# Mutational analysis of a nanobody against a plasmid stabilization protein

A lone tyrosine stood out among the aliphatic and polar residues of a helical site on the target, a bacterial plasmid stabilization protein. All structures and effects on binding were computed rather than measured.

Target sequence: MSHQVVFSPEAMEQLAELYRYIAEAASPHTAAQYTEAIVSYCENLHTFPLRGTNRDEVRPGLRITHYKKRTVIAFTVDADTVSIIGIFYGGQDYAASLQDIDTNT

Starting nanobody: QVQLVESGGGLVQPGGSLRLSCAASGFTFSSSPMYWVRQPPGKGLEWVSGILVYLNKNIYADSVEGRFTIIRDNDKKMVYLQMTSLKTEDTAVYYCAKGNAGPGDDDYDYEGQGTQVTVSS

Structure prediction before any mutation:
Amino acid sequence: MSHQVVFSPEAMEQLAELYRYIAEAASPHTAAQYTEAIVSYCENLHTFPLRGTNRDEVRPGLRITHYKKRTVIAFTVDADTVSIIGIFYGGQDYAASLQDIDTNT
Amino acid sequence: QVQLVESGGGLVQPGGSLRLSCAASGFTFSSSPMYWVRQPPGKGLEWVSGILVYLNKNIYADSVEGRFTIIRDNDKKMVYLQMTSLKTEDTAVYYCAKGNAGPGDDDYDYEGQGTQVTVSS
């Protein structure tokens, strides 16, 4: 019916790092709520998978959207799959990270 | 359509043990974070424990860490809270809760009807 949403290993690691950052700065409960909200937002991308901004010039097929100003969600859309390929917090330069995969990851 | 049904509460003496159960239906259970929250008499809701699927983590409030264990059984669509070394301050109605609050929400999506735990001599 709708697209399936999957997370890349890199996106999962970024989410775990964000969890640890918030858990230390505030609490495990606050970190869980924030990271769960990001996951829920990503899961809802299947509803309108072509939302956000196309950034093909950075990486073919790349789209970006934002969760609450601070978090950039980088994703791609196939026929039946939305792939979350990056979660960038605090103004990280996602374009640089995604543009030069072989040399800059 | 989401349903969460808690059970396993009861009266227990301090130092005792109980295992609470939560039967879930109406959603994709294996991919949903699940939580236990409680409401002590005359007080607001207090977060107790959670399972974060995407991070593969079990998390606990400081007041229960080391005494409570949260357990998920995807085949049976059950979440359990194994409670040991119970104290009178653990007396509360315990609720199972589903996370996944949707865009922009920080609250739980759904909560069950609760099960009463009373720790008393």

Residues were numbered sequentially along each chain, not by an antibody scheme. All mutations were in the nanobody, and each mutant was compared with the reference, the best design up to that point.

## 1. K57G

K57G removed a long, positively charged side chain from CDR2, the second antigen-binding loop. The starting design could not be placed reliably on the target, so its contacts, including those of K57, were unknown. The predicted change in binding was a decrease. The mutant also lacked a reliable pose, but glycine may have made the loop too flexible.

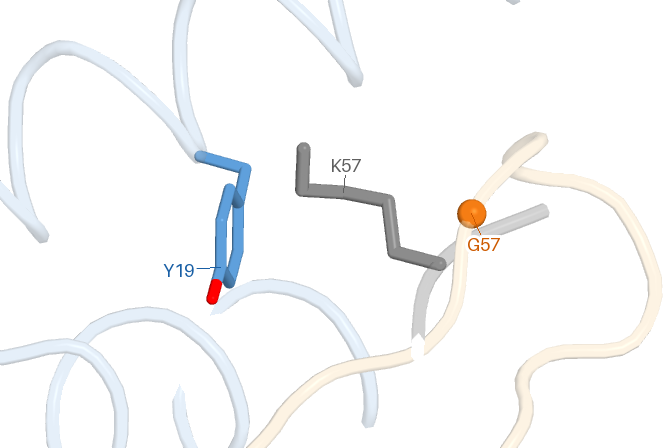
K57G with target Y19, showing the old side chain in gray, the new residue in orange and the target in blue. Dashes in these pictures mark polar contacts in a single prediction; the text goes by what most predictions agree on, which may be fewer bonds.

## 2. G102H

G102H added an imidazole ring to the third loop, CDR3, at a glycine with unknown contacts. Relative to the reference, the mutant was predicted to be a roughly equivalent binder and was not kept. Its placement remained uncertain, and histidine appeared merely tolerated.

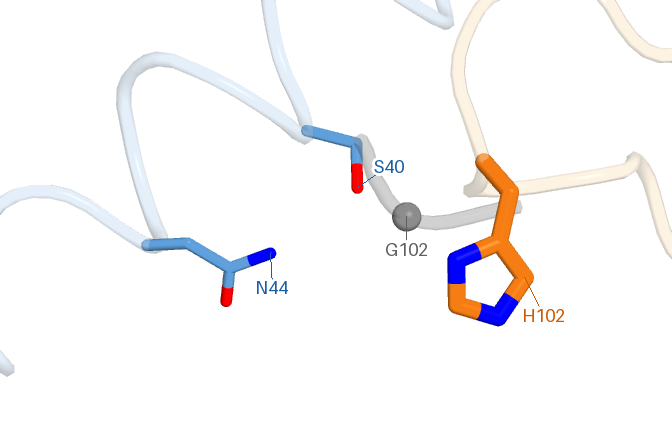
G102H with target S40 and N44.

## 3. G99E and G104A

Two CDR3 glycines without established partners became an acidic glutamate and a small alanine. With these mutations, affinity was expected to fall. No dependable pose emerged, and either side chain could have restricted the loop's shape.

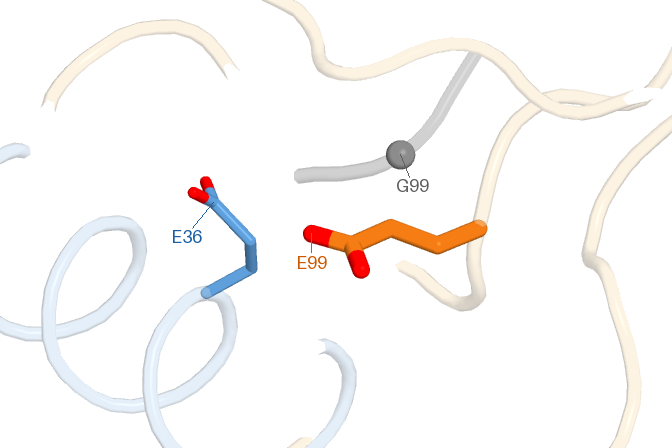
G99E with target E36.

## 4. D106L

D106L exchanged a CDR3 aspartate of unknown role for a hydrophobic residue of similar size. In this mutant, the modelled interaction was weakened. There were no trustworthy contacts to explain why.

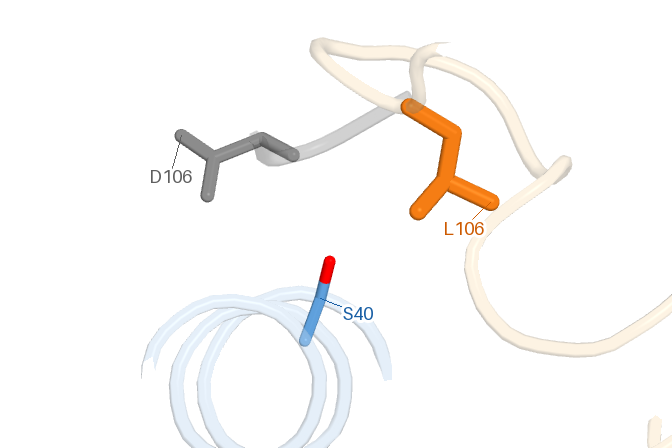
D106L with target S40, the old binder superimposed on the new pose.

## 5. Y54H

Y54H replaced a CDR2 tyrosine, whose partners were undetermined, with a smaller, more polar ring. The computed effect was a loss of binding strength. The pose stayed unresolved, although reduced hydrophobic surface was a possible cause.

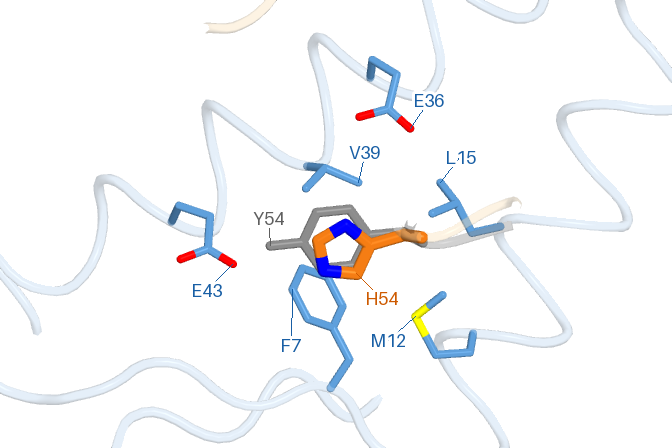
Y54H with target residues including L15, E36 and V39.

## 6. N100Y, G104L and Y108N

These mutations enlarged two CDR3 residues and removed the ring from a third, all without known contacts. They made the nanobody a poorer predicted binder than the reference. With no credible pose, the loss could not be traced to any one of them.

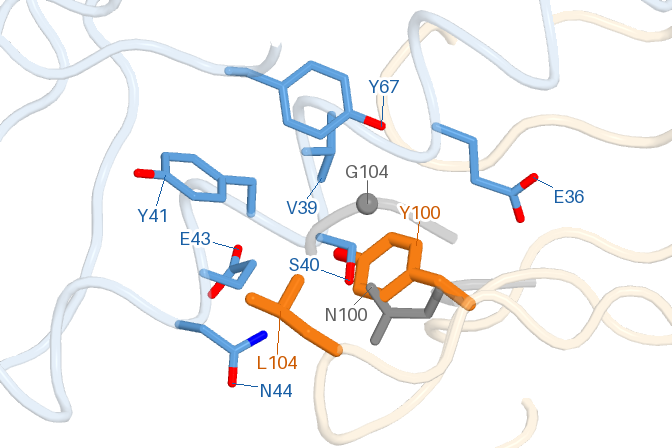
N100Y and G104L with target residues including E36, S40 and Y41.

## 7. D106T

D106T put a neutral, branched threonine in place of the aspartate, whose contacts were undefined. Affinity was expected to decrease as a result. The complex was again uncertain, but the leucine and threonine results suggested that removing this charge was not enough to help.

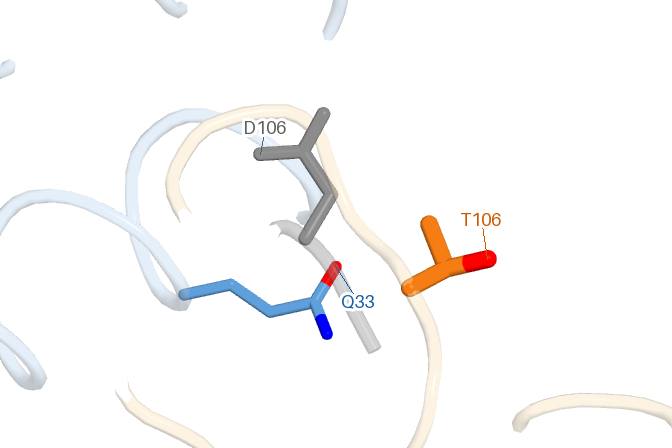
D106T with target Q33, the old binder overlaid on the new pose.

## 8. Y54V and Y108N

Two tyrosines without assigned partners gave way to valine in CDR2 and asparagine in CDR3. In the double mutant, the predicted interaction was weaker. It could not be positioned reliably, and the loss of either ring might have been responsible.

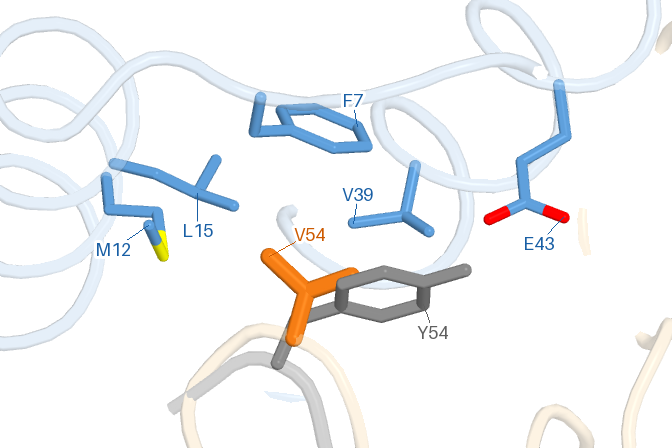
Y54V with target residues including M12, L15 and V39.

## 9. L55F

L55F replaced a CDR2 leucine of unknown contacts with a larger, aromatic side chain. The predicted change in binding was unfavorable. No clear pose resulted, but since both residues are hydrophobic, size or shape may have mattered.

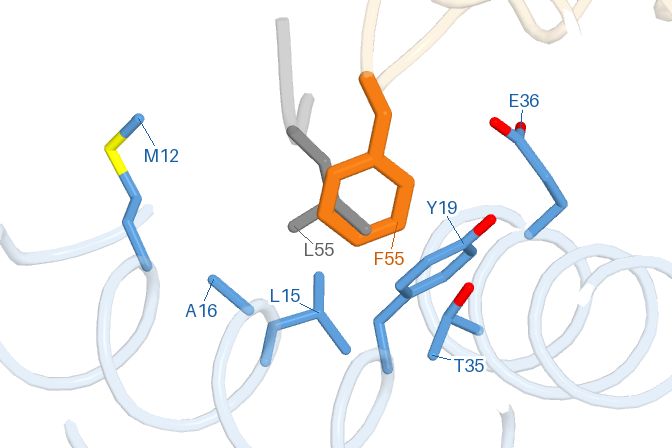
L55F with target residues including L15, A16 and Y19.

## 10. Y108F

Y108F removed only the hydroxyl from a CDR3 tyrosine with no established partner. Compared with the reference, the mutant was modelled as a poorer binder. A lost hydrogen bond was plausible, though the uncertain pose could not confirm it.

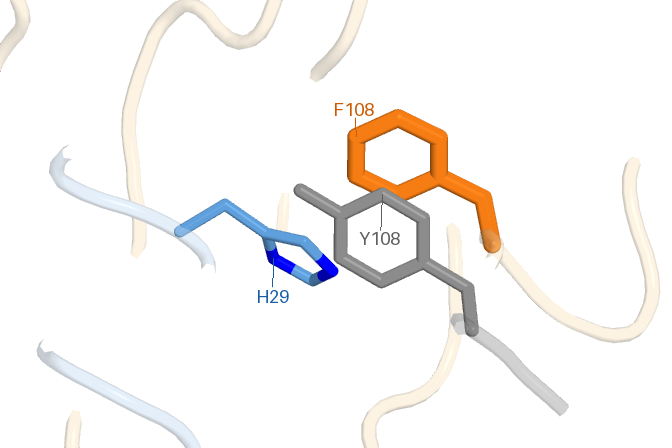
Y108F with target H29, the old binder superimposed on the new pose.

## 11. K57L

K57L exchanged the CDR2 lysine, whose contacts were unknown, for a shorter, uncharged leucine. With this mutation, affinity was expected to increase, and the mutant became the reference.

The complex could now be modelled with confidence, and L57 rested against target Y19. Leucine probably offered that aromatic ring a compact nonpolar surface, which neither charged lysine nor glycine could match.

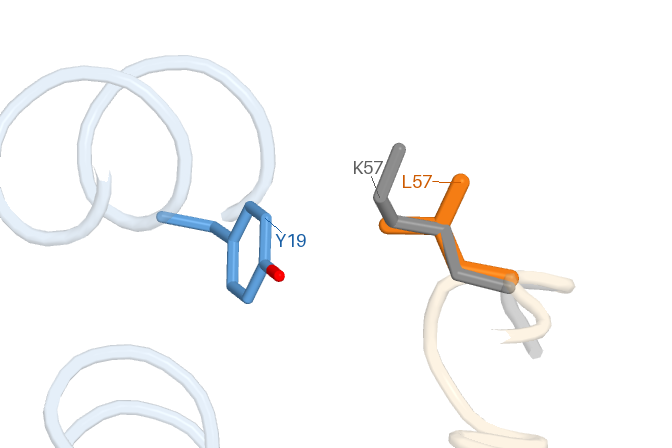
K57L with target Y19.

## 12. Y54M, L57I and A101I

Methionine replaced Y54, which lay against target V39. Isoleucines replaced L57, which contacted target Y19, and A101, which grazed target E36 and S40. In this mutant, the computed interaction was weakened.

The pose became unreliable again. Loss of the ring, altered branching at position 57 or crowding at position 101 could each have contributed.

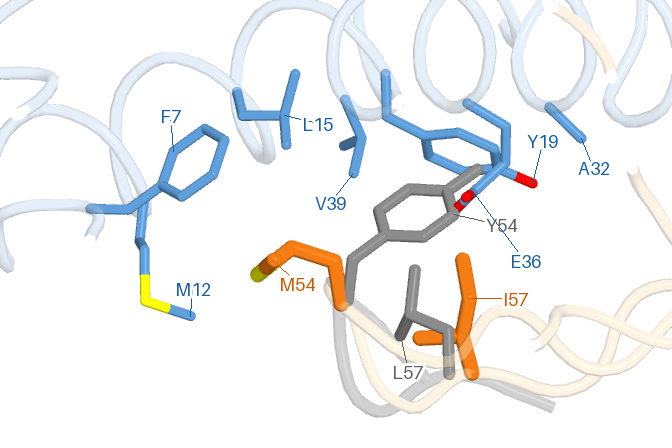
Y54M and L57I with target residues including L15, Y19 and V39.

## 13. G99L

G99L added a bulky hydrophobic side chain where glycine had lightly touched target E36. The predicted effect was reduced binding. The mutant had no dependable pose. Together with the earlier mutant containing G99E, this suggested that position 99 had little room or needed glycine's backbone freedom.

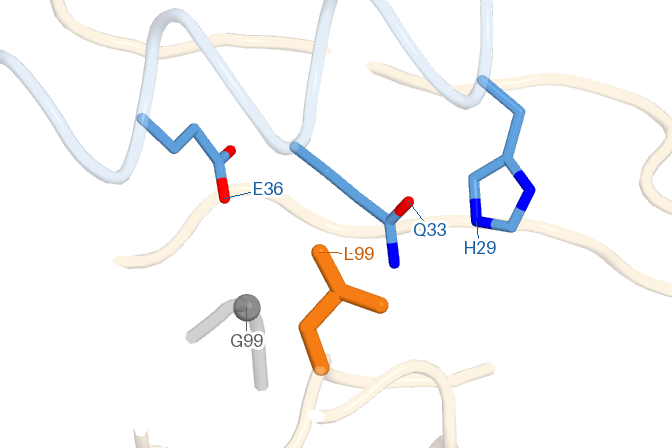
G99L with target H29, Q33 and E36.

## 14. P103Y and D106N

P103Y replaced a rigid CDR3 proline with tyrosine, and D106N turned a carboxylate into a neutral amide. Neither original residue contacted the target consistently. Relative to the reference, the pair gave a better predicted binder, and both mutations were carried forward alongside K57L.

Y103 found no lasting partner, and N106 only brushed target Q33, so the contacts explained little. A change in loop shape or the new amide may have helped, but neither mutation was tested alone.

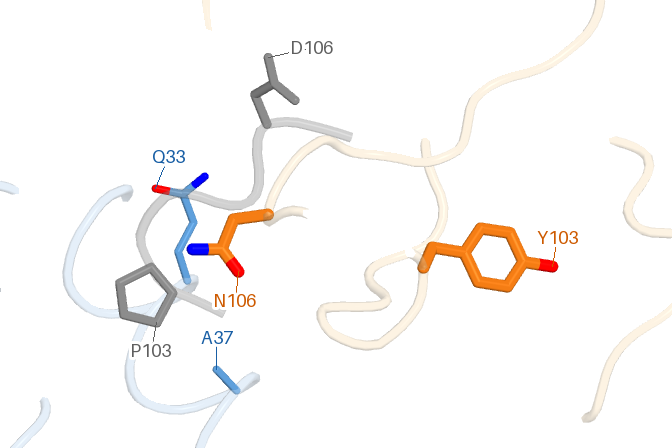
P103Y and D106N with target Q33 and A37, the old binder overlaid on the new pose.

## 15. A101G

A101G removed the methyl group from a CDR3 alanine in marginal contact with target E36 and A37. Affinity was expected to stay about the same, and the reference was unchanged.

The G101 backbone formed hydrogen bonds with target E36 and S40. The cost of ordering a more flexible loop may have offset their benefit.

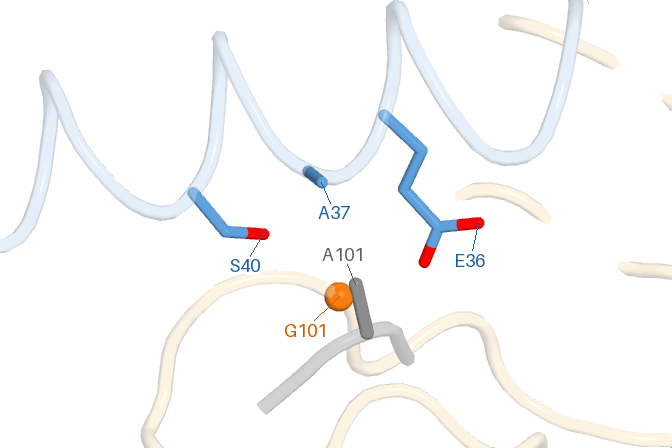
A101G with target E36, A37 and S40.

## 16. N56D, A101G and D107G

N56D added a negative charge to CDR2, while A101G and D107G placed glycines in CDR3. N56 and D107 had no persistent target contacts, and A101 grazed target E36 and A37. In this mutant, the predicted interaction was greatly strengthened, and all three mutations were kept.

D56 still lacked a steady partner, the G101 backbone hydrogen-bonded to target E36, and G107 lightly touched target Q33 and E36. Elsewhere in CDR3, new backbone hydrogen bonds linked G102 and G104 to target Q33, and N106 to target H29. Nanobody Y108 lost its hydrogen bond to that histidine.

The glycines may have let the loop settle with its backbone against the polar face of the helix. Because A101G alone had made little difference, the gain probably required N56D, D107G or both, perhaps acting with it.

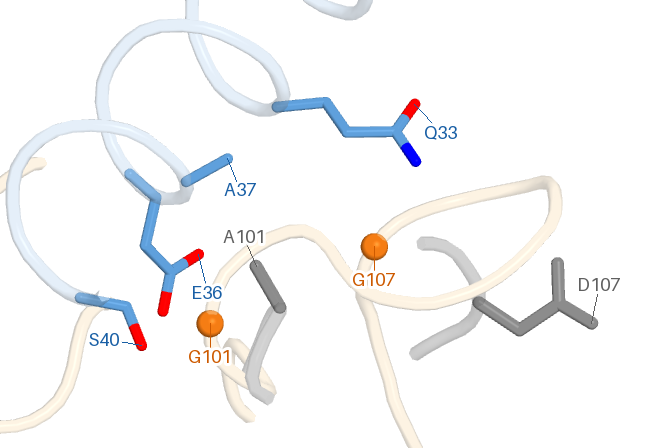
A101G and D107G with target Q33, E36, A37 and S40.

## Final design and the target's preferences

Mutant 16 was the best design overall, carrying N56D, K57L, A101G, P103Y, D106N and D107G. It was predicted to bind far better than the starting nanobody, and its interface was modelled with moderate confidence.

Final sequence: QVQLVESGGGLVQPGGSLRLSCAASGFTFSSSPMYWVRQPPGKGLEWVSGILVYLDLNIYADSVEGRFTIIRDNDKKMVYLQMTSLKTEDTAVYYCAKGNGGYGDNGYDYEGQGTQVTVSS

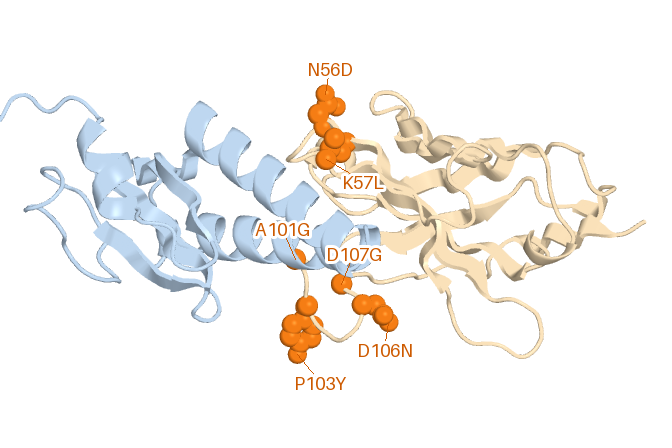
The final complex, with the target in pale blue, the binder in pale orange and side chains that differ from the start as orange spheres.

The predictions favored aliphatic side chains around target Y19, supplied by nanobody L52, L55, L57 and I59, with L55 also reaching target L15 and A16. They favored tyrosine at nanobody position 54, where it lay against target L15, T35, E36 and V39 and hydrogen-bonded to target T35 and the backbone of A32 and E36.

On the polar side of the site, the models favored a glycine-rich CDR3. Its backbone bonded to target E36 through N100 and G101, to target Q33 through G102 and G104, and to target H29 through N106. Three untested nanobody residues completed the interface: P33 contacted target E36, Y35 hydrogen-bonded to it, and W47 covered target P28 and H29.

The predictions argued against histidine at nanobody position 54, phenylalanine at 55, lysine or glycine at 57 and bulk at 99. In the starting background, they also disfavored leucine or threonine at 106 and phenylalanine at 108. Overall, they favored a leucine-rich surface for the target's tyrosine and an accessible loop backbone for its polar side chains.